# Fitting a helical minibinder to a PadR family regulator

A tryptophan in the last helix of the target, a PadR family transcriptional regulator from Ravarandavirus, was the landmark of this site. It lay among other aromatic side chains, with polar residues around the rim. An 86-residue minibinder was modelled against this surface. No binding was measured; every structure and outcome here came from a computational prediction.

Target sequence: MTKLSHLYTIAPTHTQLNLNQAVWWVCFLLKSSNTYHTDIKNKLQRDYPNFKLSSCILDQALSLLRNEKLVTTTDQPTGTRGAKRKIYAIAPAGQSLVNDFANLWRQFTNG

Starting binder: SKAKKEAFKELMEVLNEYEKLPEKDEKSVEEFAKKVVNVVAEYKKKIGKYDPKRMEMLEKNIKERILNGESPENVIFMIQLFALPD

The binder's helix 4 laid Phe77, Met78, Leu81 and Phe82 across the site, while helix 3 met the target's Phe108 and that tryptophan, Trp105. Each variant was made from, and compared with, the best design so far, called the parent.

## Variant 1

The p.Met55His + p.Phe82Ile variant was predicted to associate with the target far less readily than the parent, and had no reliable placement. Binder Met55, in helix 3, had only grazed target Phe108 and Thr109, whereas Phe82 had nestled among target Trp24, Phe28, Phe101, Ala102 and Trp105. A smaller, branched isoleucine probably filled that hollow poorly, although the substitutions were not tested separately.

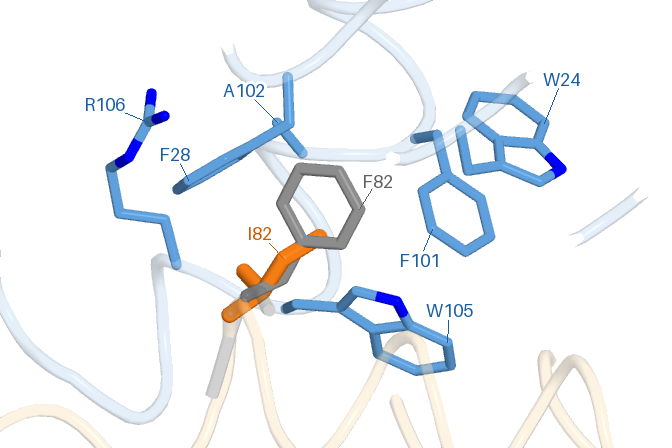
The p.Phe82Ile substitution beside target Trp24, Phe28, Phe101 and Trp105, with the old side chain gray, the new one orange and target residues blue. The close-ups each come from a single predicted structure, whose polar contacts are dashed; the discussion ignores those that don't recur across predictions.

## Variant 2

In the binder, p.Lys9Ile + p.Glu73His weakened predicted binding. Lys9 in helix 1 had lacked a steady partner, and isoleucine merely brushed target Pro12. His73 in helix 4 kept the glutamate's packing against target Thr15 and hydrogen bond to Gln21, so the local contacts explained little. Farther away, binder Arg54 lost its hydrogen bond to the target's Arg106 backbone, and binder Ala83 its packing against Trp105.

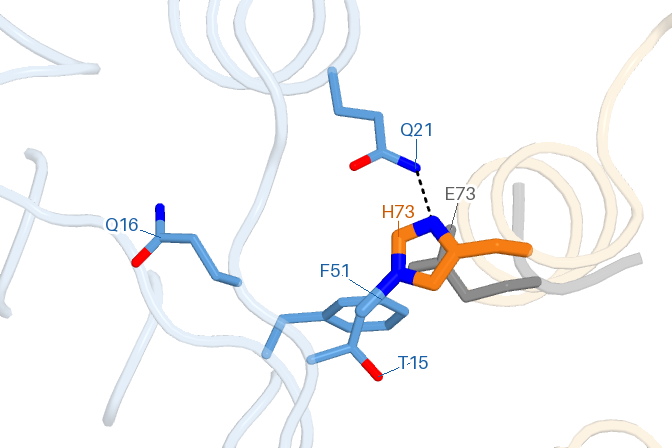
The p.Glu73His substitution with target Thr15, Gln16, Gln21 and Phe51.

## Variant 3

When introduced into this binder, p.Arg65Tyr + p.Gln80Tyr severely impaired predicted binding. Arg65 in helix 3 had rested against target Trp105, and Gln80 in helix 4 against target Tyr48. Rigid rings may have fitted badly where flexible chains had lain beside these aromatics, but no dependable complex emerged to show it.

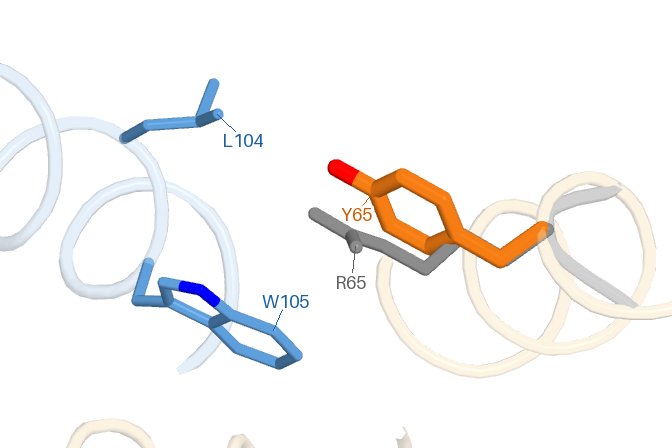
The p.Arg65Tyr substitution, overlaid on the parent's pose, near target Leu104 and Trp105.

## Variant 4

The p.Met55Lys + p.Asn61Asp + p.Met78Phe variant was expected to associate much less readily than the parent, and its position on the target was uncertain. Binder Met55 and Asn61 had lain by target Phe108, while Met78 had touched target Trp24, Phe101 and Trp105. New charges on helix 3 beside a nonpolar ring may have been costly, but no single substitution could be blamed.

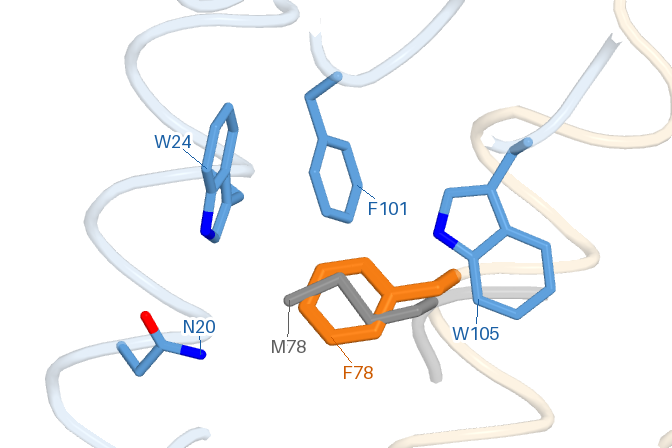
The p.Met78Phe substitution among target Asn20, Trp24, Phe101 and Trp105.

## Variant 5

Together, p.Phe8Met + p.Lys44Tyr strengthened predicted binding, and this variant became the parent. Met8 in helix 1 took over the phenylalanine's contact with target Tyr48. Tyr44 in helix 2 still lay against target Thr109, though without the lysine's hydrogen bond to its backbone. Binder Phe82 also reached target Val98. Better nonpolar fit may have outweighed the lost bond, with the credit belonging to the pair.

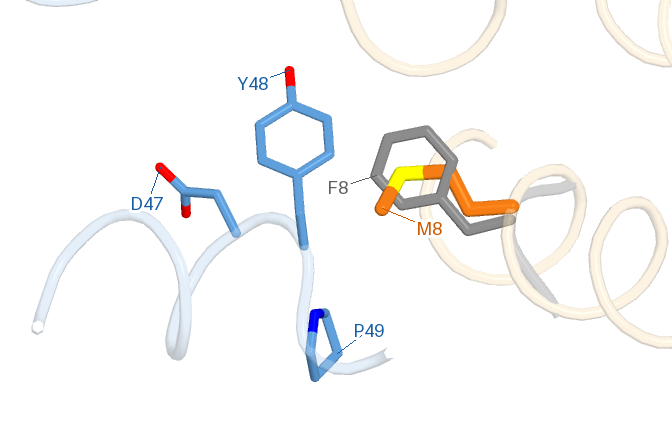
The p.Phe8Met substitution near target Asp47, Tyr48 and Pro49, with the earlier binder overlaid on the variant's pose.

## Variant 6

Introducing p.Asn61Phe + p.Asn74Asp + p.Leu84Asn impaired modelled binding. Phe61 extended its helix 3 contact from target Phe108 to Leu104 and Trp105, but binder Arg65 came away from Trp105. In helix 4, Asp74 hydrogen-bonded to target Asn18 and Asn20 instead of Gln21, and binder Glu73 lost its bond to Gln21 too. The binder's loop position 84 remained without a steady partner. The added packing apparently did not repay these losses.

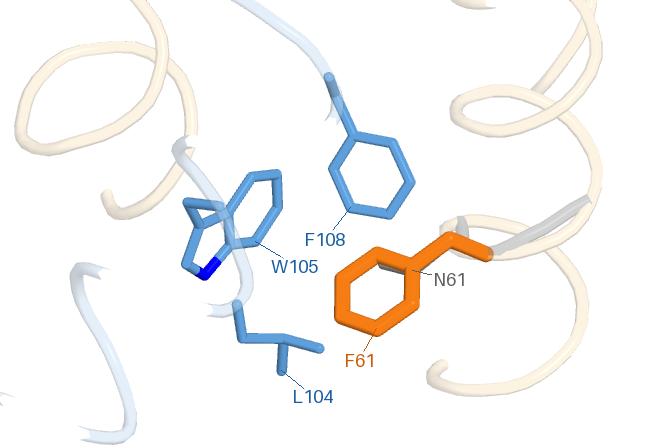
The p.Asn61Phe substitution by target Leu104, Trp105 and Phe108, with the earlier binder overlaid on the variant's pose.

## Variant 7

The p.Asn16Lys + p.Asn74Tyr variant was computed to associate far less readily than the parent, with no convincing bound arrangement. Binder Asn16, in helix 1, had made no lasting contact, whereas Asn74 had hydrogen-bonded to target Gln21. The likelier problem was a bulky ring in a spot suited to a small amide.

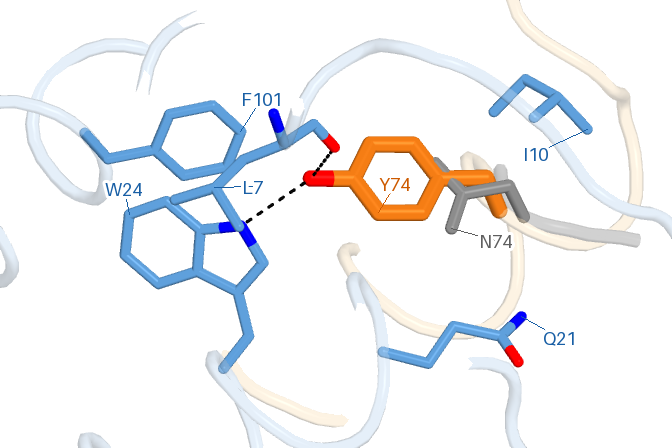
The p.Asn74Tyr substitution with target Leu7, Ile10, Gln21, Trp24 and Phe101.

## Variant 8

In the binder, p.Asn74Asp + p.Pro85Leu greatly weakened predicted binding. Asp74 exchanged target Gln21 for Asn18 as its hydrogen-bond partner, and the binder shifted. In its tail, Leu85 met target Phe28 and Tyr48 where proline had held nothing steadily, and binder Asp86 formed a salt bridge with target Lys31. However, binder Arg65, Glu73 and Phe82 lost their respective links to target Trp105, Gln21 and Val98. The tail's gains seemed to come at the expense of the helices' seating.

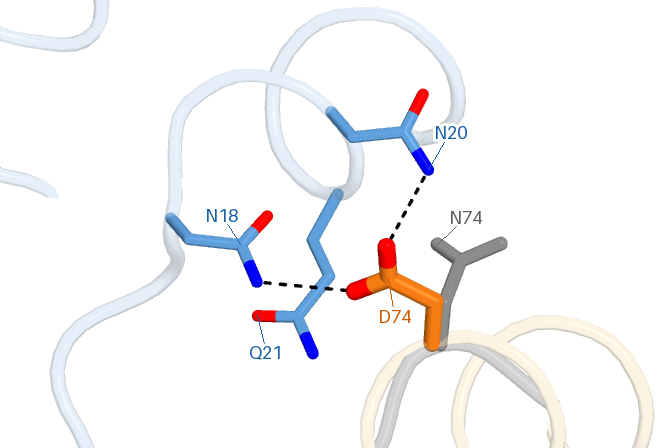
The p.Asn74Asp substitution by target Asn18, Asn20 and Gln21, with the earlier binder overlaid on the variant's pose.

## Variant 9

When introduced into this binder, p.Arg54Lys + p.Glu73Ser + p.Met78Phe greatly improved predicted binding, and all three passed into the new parent. Lys54 in helix 3 kept the arginine's contact with target Phe108 and added packing and a backbone hydrogen bond at Asn110. The smaller Ser73 preserved the bond to target Gln21. Phe78 retained the methionine's target partners, Trp24, Phe101 and Trp105, and added Gln21.

The binder also moved: Asn74 gained a bond to target Asn18, Phe77 reached target Trp25 and Leu44, and binder Leu58 left Trp105. A ring among aromatics and a shorter polar residue at the rim plausibly seated helix 4 more snugly. Phe78 had also appeared in variant 4, so the accompanying substitutions evidently mattered.

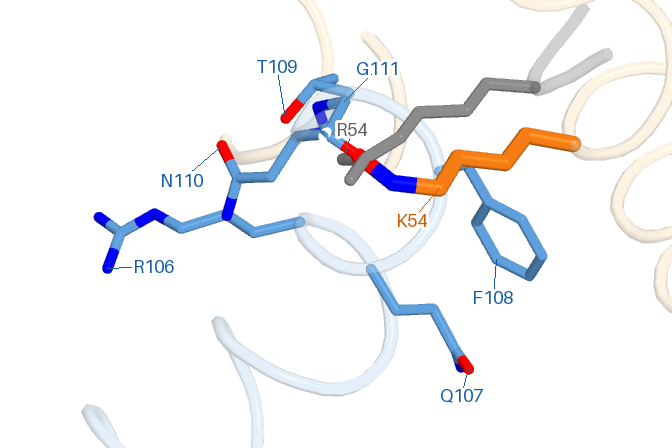
The p.Arg54Lys substitution alongside target residues Arg106 to Gly111.

## Variant 10

The p.Glu13Lys + p.Phe77Leu + p.Ile79Tyr variant was predicted to associate much less readily than the parent and could not be placed with confidence. Binder Glu13, in helix 1, had no regular partner. Phe77 had spanned target Leu17, Gln21, Trp25, Leu44, Tyr48 and Phe51, and binder Ile79 had touched Trp105. Leucine may have underfilled the broad pocket, while tyrosine may have crowded the tryptophan.

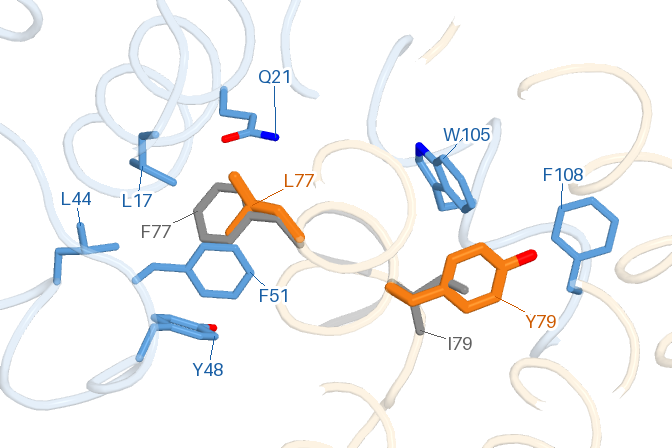
The p.Phe77Leu + p.Ile79Tyr substitutions, overlaid on the parent's pose, with target Leu17, Tyr48, Phe51 and Trp105.

## Variant 11

Together, p.Arg65Lys + p.Phe78Trp weakened computed binding. Lys65 leaned on target Trp105 as arginine had. Trp78 stayed among target Trp24, Phe101 and Trp105 but touched Asn20 in place of Gln21. The indole was perhaps too large for this pocket, although such similar contacts left the cause open.

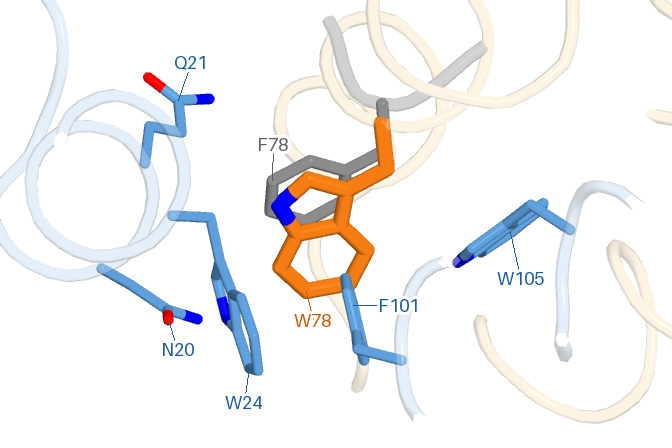
The p.Phe78Trp substitution among target Asn20, Gln21, Trp24, Phe101 and Trp105.

## Variant 12

Introducing p.Phe77Gln + p.Phe82Val sharply impaired predicted binding, leaving no trustworthy complex. Helix 4 lost both the ring facing target Leu17 and Phe51 and the ring facing target Phe28 and Trp105. Polar glutamine and short valine probably could not replace the nonpolar surface those phenylalanines had buried.

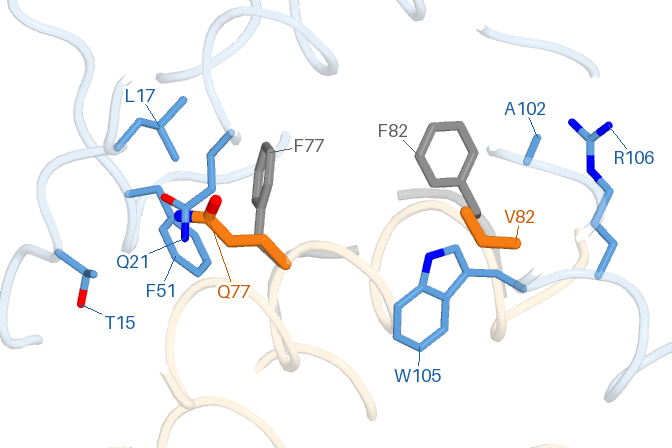
The p.Phe77Gln + p.Phe82Val substitutions, overlaid on the parent's pose, with target Leu17, Phe51, Ala102 and Trp105.

## Variant 13

The p.Lys54Ala + p.Phe82Asn variant was expected to associate far less readily than the parent. Ala54 still touched target Phe108 but gave up the packing and hydrogen bond at Asn110. Asn82 kept target Phe101 and Trp105 while losing Phe28, Val98 and Ala102. A small amide in a hydrophobic hollow was a likely liability, consistent with the other variants that had removed Phe82.

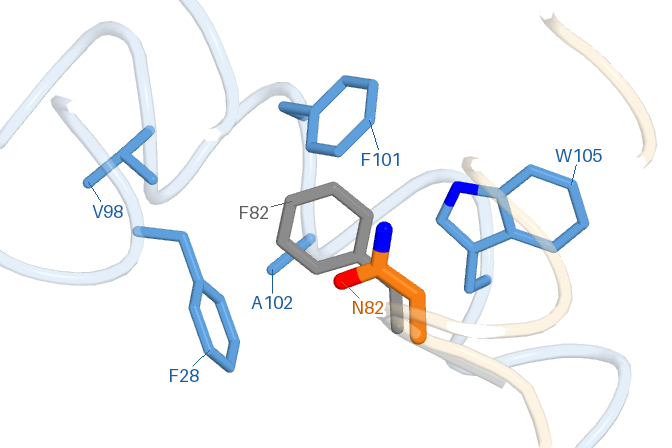
The p.Phe82Asn substitution among target Phe28, Val98, Phe101, Ala102 and Trp105.

## Variant 14

In the binder, p.Asn74Asp + p.Gln80Asp + p.Ala83Glu greatly weakened modelled binding, and no clear binding mode remained. Asn74 had bonded to target Asn18 and Gln21, Gln80 had lain against target Tyr48, and Ala83 had skimmed target Trp105 and Thr109. Stripping water from three new carboxylates along helix 4 was probably expensive on this largely uncharged surface.

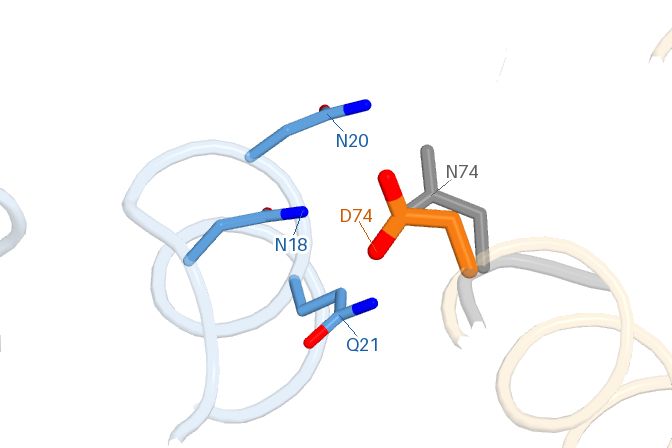
The p.Asn74Asp substitution, overlaid on the parent's pose, near target Asn18, Asn20 and Gln21.

## Variant 15

When introduced into this binder, p.Lys54Arg + p.Asn61His + p.Ser73Gln impaired predicted binding. Arg54 bonded to the backbone of target Gln107 instead of Asn110, and binder His61 and Leu58 both picked up Trp105. Gln73 kept target Gln21 while adding Thr15 and Phe51. Yet binder Asn74 lost target Asn18, and binder Phe77 lost target Trp25 and Leu44, undoing gains from variant 9. Larger side chains at the rim may have eased helix 4 out of its seat.

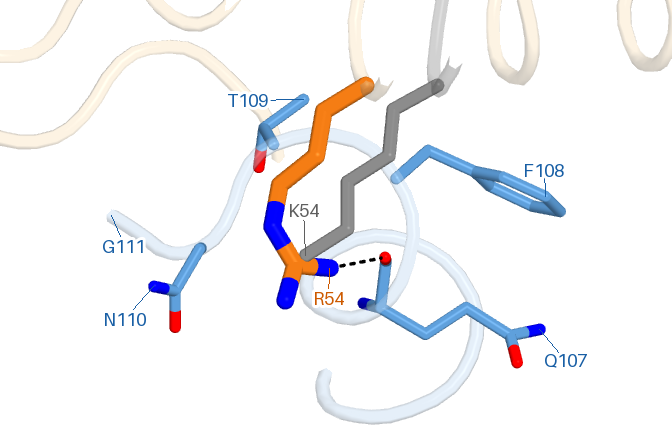
The p.Lys54Arg substitution alongside target residues Gln107 to Gly111.

## Variant 16

The p.Lys54Gln + p.Val75Ser variant was computed to associate about as readily as the parent, which was retained. Gln54 kept target Phe108 but lost Asn110. In helix 4, Ser75 settled against target Trp105, which valine had only grazed, and binder Leu58 and Ala83 joined it there. Either the lysine's backbone bond mattered little or the new packing compensated.

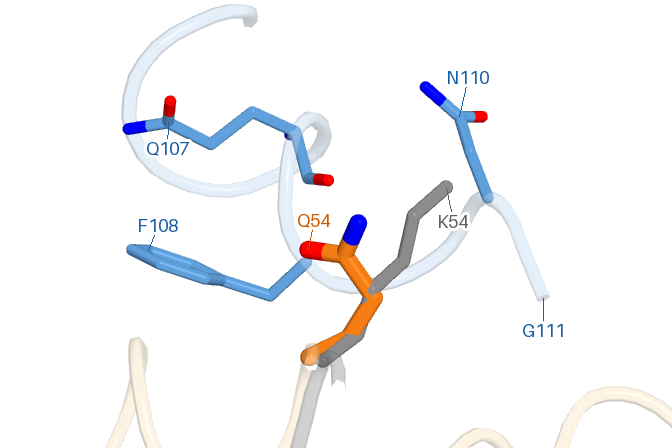
The p.Lys54Gln substitution with target Gln107, Phe108, Asn110 and Gly111.

## Variant 17

Together, p.Met8Lys + p.Lys54Glu + p.Phe78Met severely weakened predicted binding. Lys8 stayed on target Tyr48 and added a bond to the Asp47 backbone, while Met78 kept the phenylalanine's partners. Glu54, however, left target Phe108 and Asn110 for Gln107. Binder Leu58 and Asn61 also released Phe108, and binder Tyr44 released target Thr109. An acid near the target's C-terminus and the carbonyls ending its last helix may have loosened this whole flank.

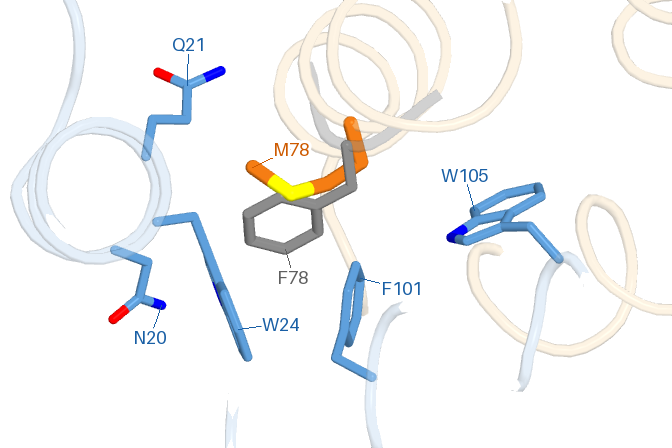
The p.Phe78Met substitution among target Asn20, Gln21, Trp24, Phe101 and Trp105.

## Variant 18

Introducing p.Phe77Asp + p.Phe78Leu greatly impaired modelled binding, with no reliable position for the binder. Aspartate put a charge where Phe77 had met target Leu17, Trp25 and Leu44, and leucine removed the ring facing target Trp24 and Phe101. Both changes plausibly eroded the hydrophobic centre of the interface.

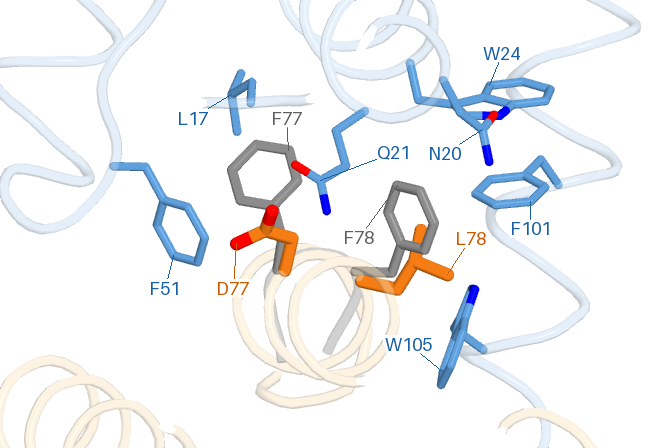
The p.Phe77Asp + p.Phe78Leu substitutions, overlaid on the parent's pose, with target Leu17, Trp24, Phe51 and Phe101.

## The resulting design and the target's preferences

Variant 9 was the best overall, with a confidently modelled interface and far better predicted binding than the starting design. It carried p.Phe8Met + p.Lys44Tyr + p.Arg54Lys + p.Glu73Ser + p.Met78Phe.

Final binder: SKAKKEAMKELMEVLNEYEKLPEKDEKSVEEFAKKVVNVVAEYYKKIGKYDPKKMEMLEKNIKERILNGESPSNVIFFIQLFALPD

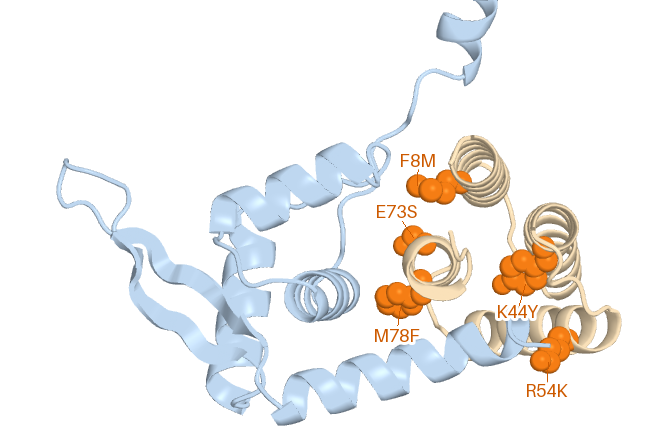
The final complex, with the target pale blue, the binder pale orange and side chains that differ from the start as orange spheres.

The predictions favored a hydrophobic face on binder helix 4: Phe77 toward target Leu17, Trp25 and Phe51, Phe78 toward target Trp24 and Phe101, and Phe82 between target Phe28 and Trp105, with binder Leu81 alongside. Near target Gln21, they favored small, neutral hydrogen-bonding residues, Ser73 and Asn74. On the flanks, binder Met8 and Tyr44 covered target Tyr48 and Thr109, while binder position 54 suited lysine, or apparently glutamine, against target Phe108.

Because substitutions always came in groups, these individual preferences remained inferences. The predictions disfavored variants that made binder positions 77 or 82 smaller or polar, enlarged 78 to tryptophan, put tyrosine at 65, 74, 79 or 80, or added acids at 54 or along helix 4. Extra contacts at the rim brought no predicted benefit when helix 4 lost its own.